The target was the L domain-like protein from Trieres chinensis, possibly a single domain of it.

Target sequence: MNANQLSGDIPTMIGNLSKLAALLMETNSLKGSIPPILGTLDTLSFINLGFNKLTGTIPPELGDLKELGSLLLQGNNLTGSVPHSICVRRDSLSTLIMDCLSTGLVPAEVECMCCTQCCNDDFCCSWNKQRQRYDTCGNF

Starting minibinder: MDEFYDNLSLLIDVEGDFIYLIFIDENGDVVLEEVLNFDDEGLRELREQLEVMVRRMRRRGRSERYIDRQIRLQERFLRRLRRRLRRRRR

The two are predicted to dock like this:
């Protein structure tokens, strides 16, 4: 039995860390949903949950994180769209990365109108403000 | 050397005079907790721990473009903590 079969959800004890500054859980086979309680951690500024097996939608409560500078959620099984509450903070949120890249026949897994980068299974593309599209692509 | 950390997640909690590094396994269990002073030396030690995570990304085959982005994000996070430290010093 390998480690992927023993992987769990994001621990709920995180809600007890009221001064949490960073949550760095890239590539850990995490499953389940992103807990809305993360939105209560007022000092949280750096979230990397990339390359996990997270499902469900992105909690609008993350828009309450006034210190949030970077939110990386690419490489998951999330659905829906990036909530408006997050997009209104785009000017202070320097990095927002989601599975929002569509290709001809393959629609985006998450819709995002404000992401700095959109990814699919193969690569990520950056938002081009002048052209109003995602281009400038590269592998992971 | 670095391999101990390969399957661990890192939570960074900054409270009062201390930086708490909380390492969590794939089951969500805390397996290690380290405490650094919230001062210039502690931030230097935190940078070293973040560099361990970058080396892990390289071992997993992440591109140099991806690695460079991660380094920039870590530096931005460290700058934010340094600003917070300076404010506490009055």
């Amino acid at each position: 039995m390998n480690a992927n079969q023993l992987s769990g959800d994001i621990p709920t004890m995180i809600g007890n860390l009221s001064k949490l500054a960073a949550l760095l859980m890239e590539t850990n086979s995490l499953k389940g949903s992103i807990p809305p309680i993360l939105g209560t951690l007022d000092t949280l500024s750096f979230i990397n949950l990339g390359f996990n097996k997270l499902t469900g939608t992105i909690p609008p409560e993350l828009g309450d994180l006034k210190e949030l500078g970077s939110l990386l959620l690419q490489g998951n099984n999330l659905t829906g769209s990036v909530p408006h509450s997050i997009c209104v903070r785009r000017d202070s949120l320097s990095t927002l990365i989601m599975d929002c890249l569509s290709t001809g026949l393959v629609p985006a897994e998450v819709e995002c109108m404000c992401c700095t980068q959109c990814c699919n299974d193969d690569f990520c593309c950056s938002w081009n403000k002048q052209r109003q599209r995602y281009d400038t692509c590269g592998n992971f | 050397m670095d391999e101990f950390y390969d399957n661990l997640s890192l939570l960074i909690d900054v409270e009062g005079d201390f930086i708490y590094l909380i390492f969590i396994d794939e089951n969500g269990d805390v397996v290690l907790e380290e405490v650094l002073n919230f001062d210039d030396e502690g931030l230097r030690e935190l940078r070293e721990q973040l560099e361990v995570m970058v080396r892990r990304m390289r071992r997993r085959g992440r591109s140099e473009r991806y690695i460079d982005r991660q380094i920039r994000l870590q530096e931005r996070f460290l700058r934010r903590l340094r600003r917070r430290l300076r404010r506490r010093r009055r």

All structures and binding effects described here came from computation, not measurement.

In trial 1, Val14Gln/Arg60His/Arg62Tyr/Arg84Gln was predicted to render the binder far less potent at binding the target. In the starting design, Val14 on the binder's first strand paired its backbone with target Lys19, while Arg84 only grazed target Thr43. Arg60 and Arg62 both hydrogen-bonded to target Thr27, and Arg62 also lay against target Phe51 and Phe140. The mutant could not be placed reliably on the target, so no single mutation could be blamed. The starting design remained the current lead.

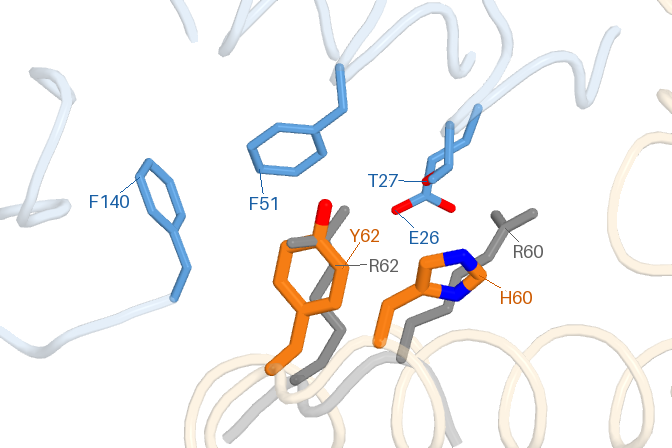
Arg62Tyr and Arg60His near target Glu26, Thr27, Phe51 and Phe140, with old side chains gray, new ones orange and target residues blue. The close-ups each come from a single predicted structure, whose polar contacts are dashed; the description keeps to bonds found in a majority of the models.

After Leu10Ile/Met57Ile/Arg60Val/Arg62His in trial 2, the binder showed a predicted loss in affinity relative to the current lead. Ile10 kept the strand's backbone pairing with target Leu24 but no longer packed against it, while Ile57 moved into contact with target Glu26. Val60 and His62 preserved the packing of the arginines they replaced, without the hydrogen bonds to target Thr27. The lost packing, the lost bonds or both may have mattered, and the set was dropped.

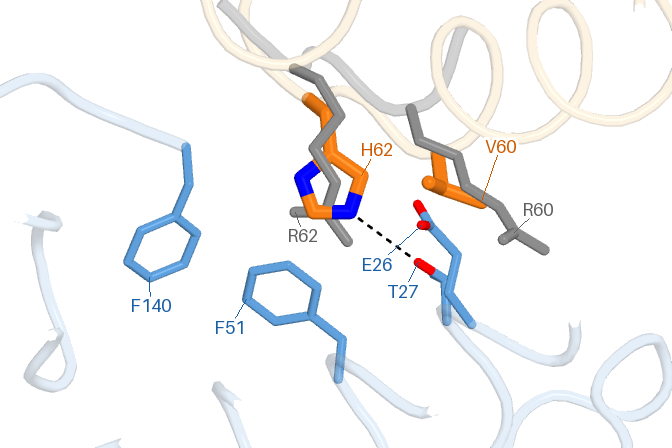
Arg62His and Arg60Val with target Glu26, Thr27, Phe51 and Phe140.

Against the current lead, Leu50Pro in trial 3 likely lost on binding, by a wide margin. Leu50, in the binder's first helix, had only brushed target Leu24. Proline made no lasting contact, and nearby binder Met53 also came off Leu24. Because proline lacks the backbone NH that a helix needs, a distorted helix seemed a likelier cause than the loss of so light a contact. Leucine stayed.

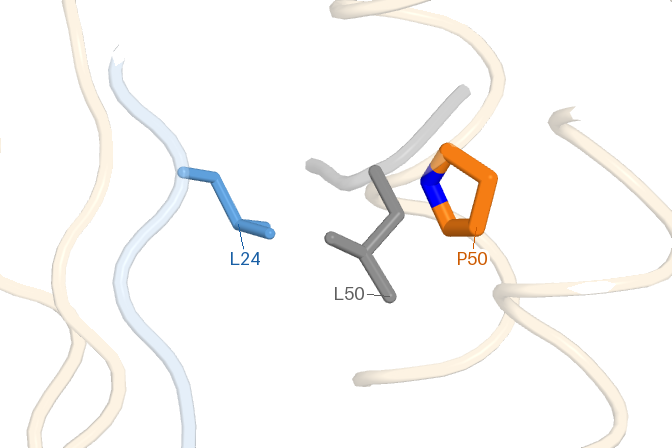
Leu50Pro beside target Leu24.

The takeaway for Arg69His in trial 4 was that predicted binding improved. Arg69, in the binder's second helix, had packed against and hydrogen-bonded to target Gln117, whereas histidine only skimmed target Thr95, Ile97 and Gln117. Elsewhere, binder Asn27 gained a hydrogen bond to target Asn4 and binder Met57 settled against target Glu26, though other contacts were lost. The contacts at position 69 did not explain the gain. This design became the current lead.

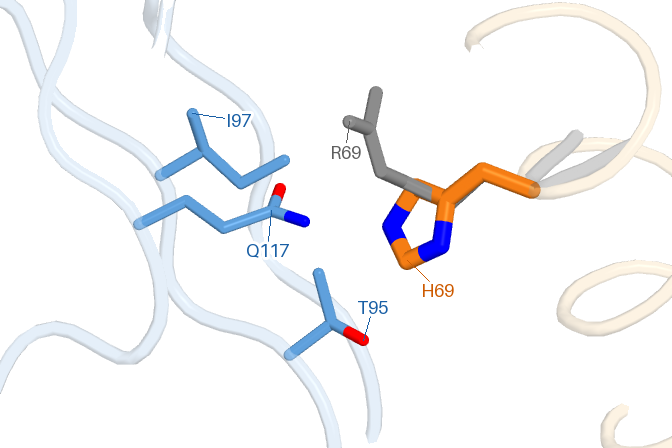
Arg69His among target Thr95, Ile97 and Gln117.

With Leu11Asn/Ile22Leu/Met53Leu/Arg80Gln in trial 5, the target was expected to be held much more weakly. Binder Leu11 had rested on target Ile14 and Leu23, and the polar asparagine touched Leu20 instead. Leu22 let go of target Leu17, Leu53 kept the contact with target Leu24, and Gln80 could not maintain the salt bridge to target Glu67. Binder Asp13 also lost its hold on target Lys19 and Leu20. A loosened first strand plausibly contributed, and none of the mutations was kept.

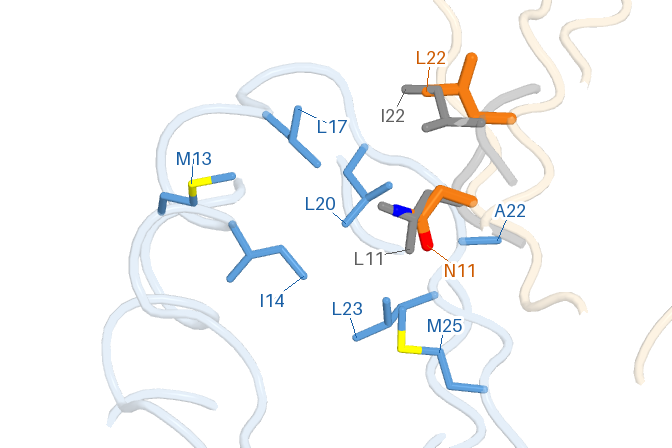
Leu11Asn and Ile22Leu near target Ile14, Leu17, Leu20 and Leu23.

In trial 6, Leu10Arg/Ile12Val/Tyr66Asp/His69Phe rendered the binder far less potent in the prediction. Binder Leu10 and Ile12 had packed against target Leu24 and Ala22. Binder Tyr66 had hydrogen-bonded to target Glu26 and Asn48 and lain against Phe51 and Phe140, while His69 made only light contact. No dependable complex emerged. Putting charges at positions 10 and 66, both beside nonpolar target residues, may have been costly. The current lead stood.

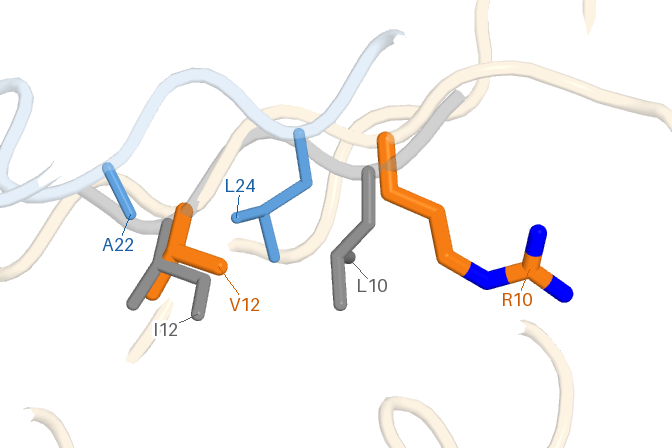
Ile12Val and Leu10Arg next to target Ala22 and Leu24.

After Glu26Ser/Gly28Val/Tyr66Gln/His69Ser in trial 7, the binder showed a large computed loss in affinity. The serines at binder positions 26 and 69 made only glancing contact, like their predecessors, and Val28 added packing against target Pro11. Gln66 still reached target Phe140 but gave up Phe51 and the hydrogen bonds to Glu26 and Asn48. Removing the tyrosine, which supplied both a ring and a hydroxyl, was the most visible cost, though it was not tested alone. The set was discarded.

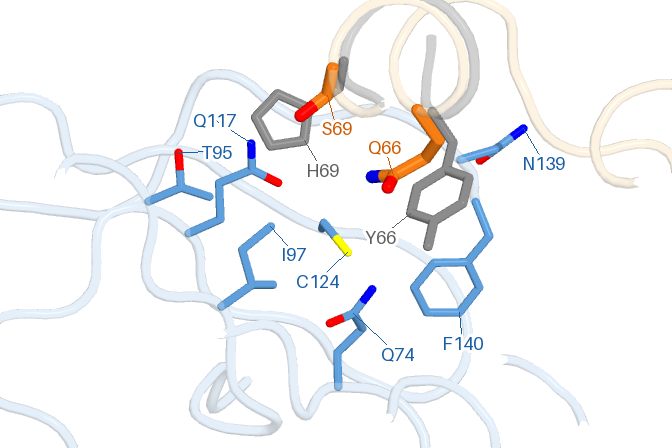
Tyr66Gln and His69Ser with target Thr95, Ile97, Gln117 and Phe140.

Against the current lead, Val30Thr/Arg62Lys/Tyr66Arg/Arg80Leu in trial 8 likely lost heavily on binding. Binder Val30 had been marginal, but Arg62 and Arg80 had formed salt bridges to target Glu26 and Glu67, and both Arg62 and Tyr66 had covered target Phe51. Lysine kept the charge at position 62 without arginine's flat, hydrogen-bonding tip. The mutant had no trustworthy binding pose, leaving the individual effects unresolved and the current lead unchanged.

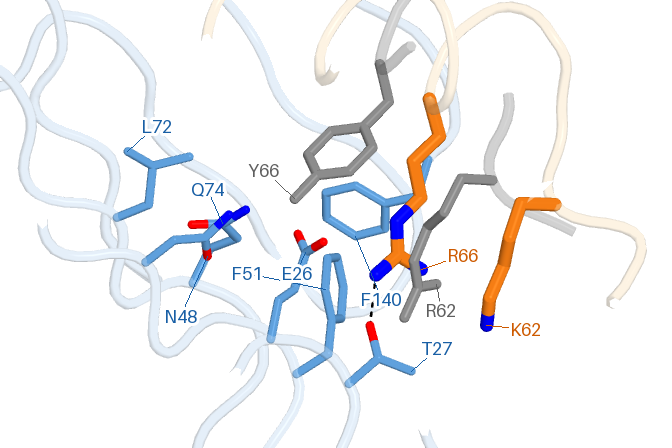
Tyr66Arg and Arg62Lys near target Glu26, Thr27, Asn48, Phe51 and Phe140.

For Glu15Arg/Arg60Glu/Phe77Leu/Arg80Tyr in trial 9, the takeaway was that modelled binding deteriorated sharply. Arg15 still touched target Lys19, but now set like charges together. Glu60 fell away from target Thr27, and the smaller Leu77 kept target Ala22 and Phe46 but not Ala21. Tyr80 traded the salt bridge with target Glu67 for packing and a hydrogen bond to the backbone of target Thr43. Poorer charge matching may have contributed, and nothing was carried forward.

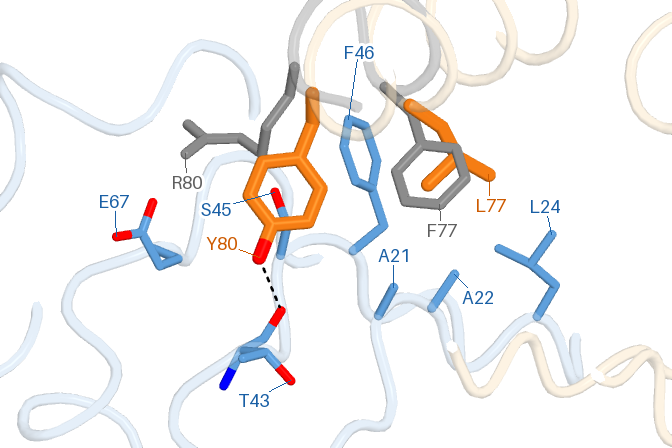
Arg80Tyr and Phe77Leu with target Ala21, Ala22, Thr43, Phe46 and Glu67.

With Leu73Ala in trial 10, the target was predicted to be held more weakly. Leu73 had extended from the binder's second helix to target Phe46, Leu72 and Thr95, but alanine reached only Phe46. This lone mutation suggested that the site needed a side chain long enough to fill it. Leucine was retained.

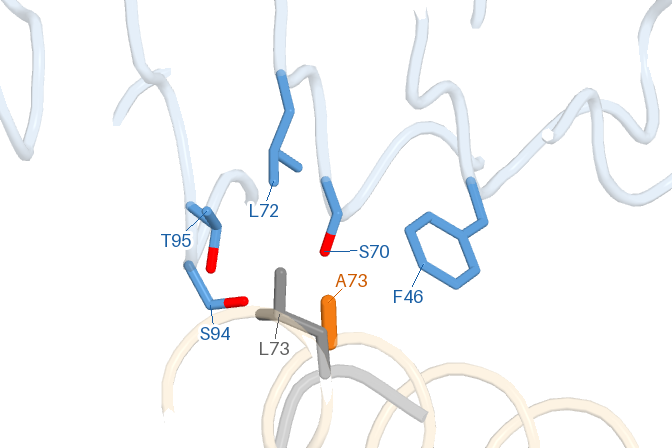
Leu73Ala facing target Phe46, Leu72 and Thr95.

In trial 11, Ile12Val/Glu15Asp/Gln70Phe/Arg80Ala was computed to make the binder much less potent. Val12 and Asp15 preserved the first strand's contacts with target Ala21, Ala22 and Lys19. On the second helix, Phe70 exchanged a hydrogen bond to target Asn48 for packing against Phe46, and Ala80 lost touch with target Ser45 and Glu67. The missing polar contacts on that helix were the likelier cause. The current lead was kept.

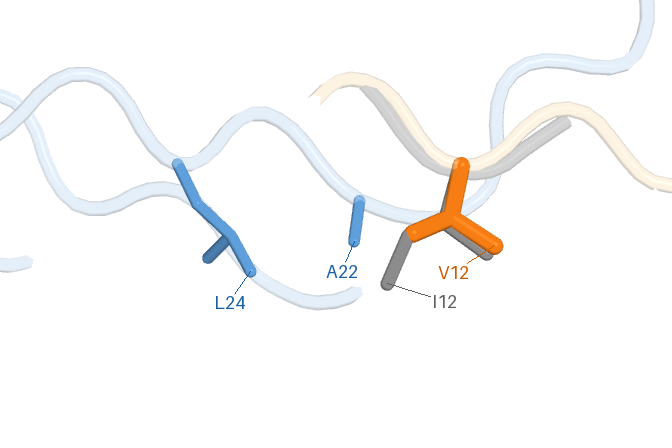
Ile12Val beside target Ala22 and Leu24.

After Ile12Val/Asp13Asn/Glu26Pro/Met53His in trial 12, the binder showed a predicted gain in affinity over the current lead. Val12 behaved like isoleucine, and Asn13 kept a hydrogen bond to the backbone of target Leu20. Pro26 packed against target Asn4 and Gln5, which the binder's loop had previously only grazed. His53 retained target Leu24 and added packing and a hydrogen bond with target Glu26, although binder Arg62 lost its salt bridge to that residue. The new contacts could account for the gain, but no mutation was isolated. All four were carried into the new current lead.

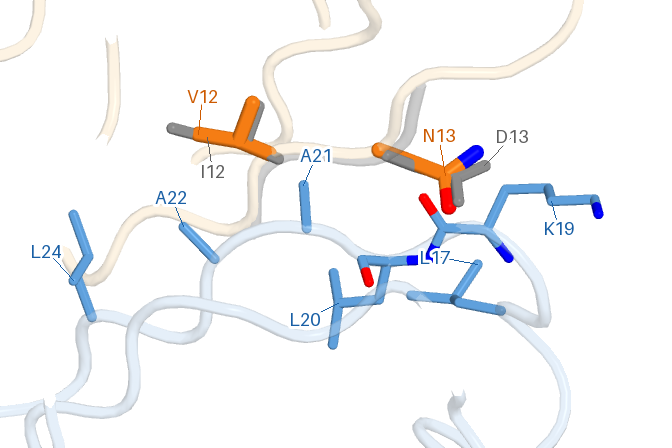
Ile12Val and Asp13Asn along target Lys19, Leu20, Ala21 and Ala22.

Against the current lead, Leu11Asp in trial 13 likely lost on binding by a large margin. Leu11 had packed against target Leu23, whereas aspartate touched Leu20, and binder Asn13 lost its hydrogen bond to the Leu20 backbone. This echoed the asparagine in trial 5 and suggested that the leucine-rich patch on the target tolerated polar side chains poorly. The mutation was dropped.

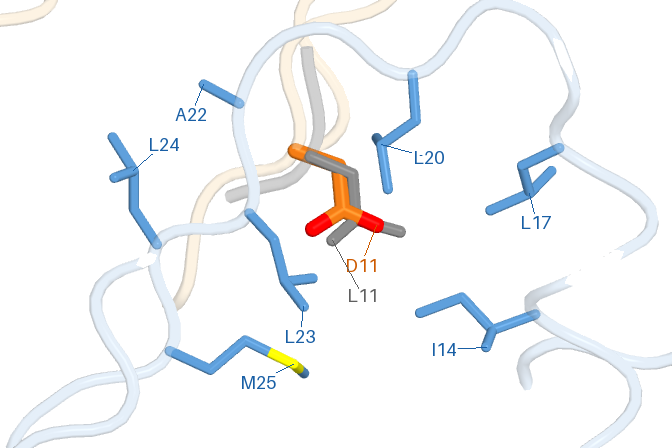
Leu11Asp among target Ile14, Leu17, Leu20 and Leu23.

The takeaway for Ser9Tyr/Asn13Ile/Pro26Glu/Leu73Asp in trial 14 was that predicted binding held about steady. Tyr9 swapped a hydrogen bond to target Asn28 for broader packing, Ile13 did likewise around target Leu20, and the binder's restored Glu26 left target Asn4 and Gln5. Asp73 lost target Leu72 but kept Phe46 and Thr95 and hydrogen-bonded to Ser70 and Thr95. Unlike alanine, it could apparently use the site's polar rim, although gains elsewhere may have masked a cost. The current lead did not change.

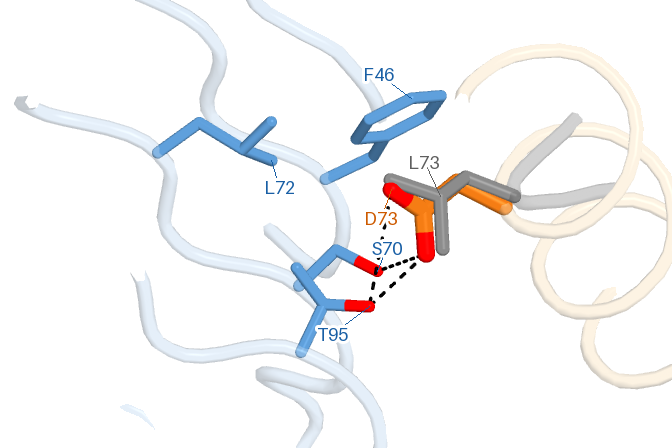
Leu73Asp with target Phe46, Ser70, Leu72 and Thr95.

With Asn7Met/Ser63Gln/Gln70Asn/Phe77Leu in trial 15, the target was expected to be held more weakly. Binder position 7 stayed peripheral, and Asn70 preserved the hydrogen bond to target Asn48. Gln63 packed against target Asn139 and Phe140 but lost serine's bond to the Asn139 backbone. Leu77 again fell short of target Ala21, hinting that the larger ring fitted better, though this mutation was never made alone. The set was not adopted.

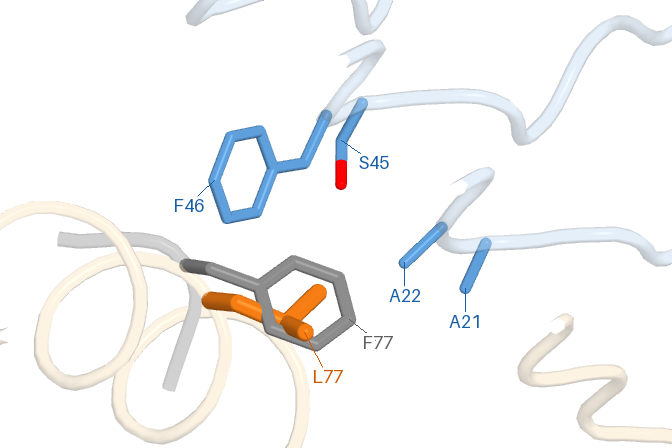
Phe77Leu near target Ala21, Ala22, Ser45 and Phe46.

In trial 16, Arg60Tyr left the binder about equally potent in the prediction. In the current lead, Arg60 simply packed against target Thr27, and tyrosine did the same, while binder His69 picked up a hydrogen bond to target Gln117. A positive charge therefore seemed unnecessary at position 60. With no clear gain, arginine stayed.

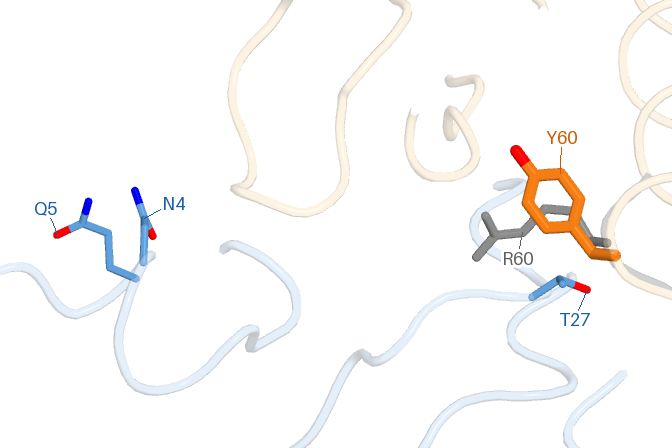
Arg60Tyr next to target Asn4, Gln5 and Thr27.

After Asn7His/Ile24Pro/Arg60Tyr/Arg62Tyr in trial 17, the binder showed a steep predicted drop in affinity. Binder Asn7 and Ile24 had made little or no contact, while Arg60 and Arg62 had rested on target Thr27 and Phe51. The mutant yielded no reliable complex. Since Arg60Tyr alone was tolerated, suspicion fell mainly on the proline, which could disrupt the binder's second strand, and on the removal of Arg62. The set was rejected.

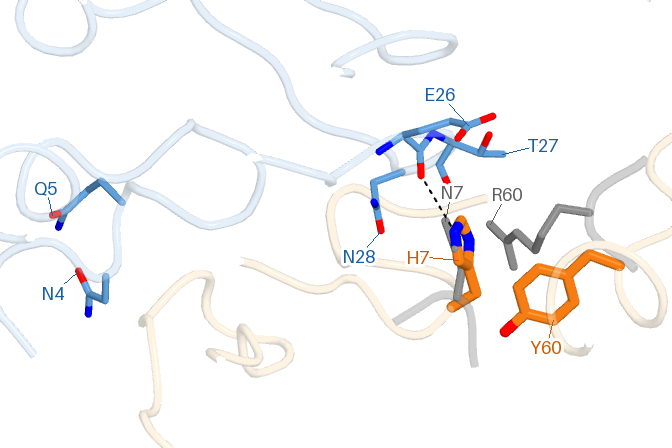
Asn7His and Arg60Tyr near target Asn4, Gln5, Thr27 and Asn28.

Against the current lead, Arg84Glu in trial 18 likely tied on binding. Arg84, late in the binder's second helix, had hydrogen-bonded to the backbone of target Thr43. Glutamate made no persistent contact, but binder Arg80 regained its salt bridge to target Glu67. The Thr43 bond seemed dispensable or readily offset, and the current lead stood.

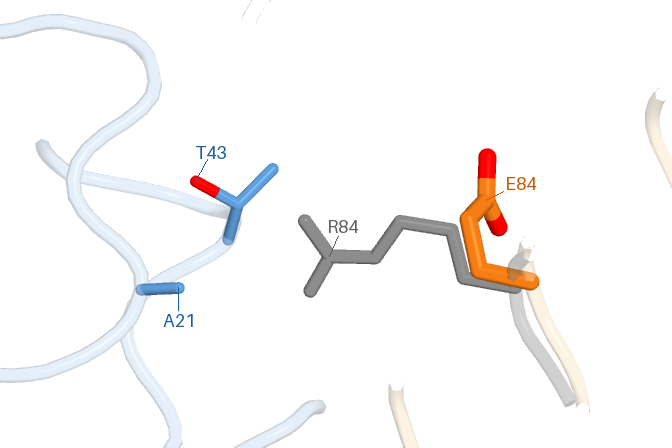
Arg84Glu near target Ala21 and Thr43.

The best design overall was that of trial 12, carrying Ile12Val/Asp13Asn/Glu26Pro/Met53His/Arg69His. It was predicted to bind better than the starting design, with a confidently modelled interface.

Final minibinder: MDEFYDNLSLLVNVEGDFIYLIFIDPNGDVVLEEVLNFDDEGLRELREQLEVHVRRMRRRGRSERYIDHQIRLQERFLRRLRRRLRRRRR

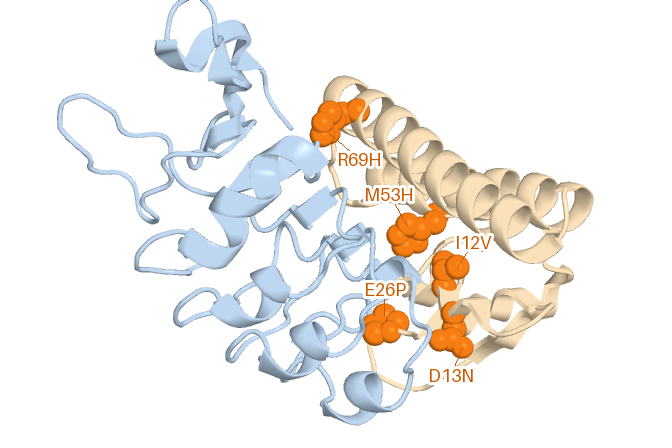
The whole final complex, with the target pale blue, the binder pale orange and side chains that differ from the start as orange spheres.

The predictions favored a binder whose first strand, residues 9 to 15, paired with the target's backbone between Lys19 and Leu24. That strand did best with leucine at positions 10 and 11 and a compact nonpolar residue at 12. On the second helix, the favored residues were Tyr66 against target Asn48, Phe51 and Phe140, a hydrogen-bonding amide at 70 for target Asn48, and Phe77 over target Ala21, Ala22 and Phe46. Position 73 appeared to need enough reach for target Thr95, through packing or hydrogen bonds. Histidine was preferred to arginine at 69. His53, facing target Glu26, and Pro26 belonged to an improving set, without individual proof. Positions 60 and 84 each tolerated a very different side chain.

The predictions most directly disfavored aspartate at binder position 11, proline at 50 and alanine at 73. Every design that replaced Arg62, Tyr66, Phe77 or Arg80 also fared worse, but always alongside other mutations, so the case for keeping those residues was suggestive rather than settled.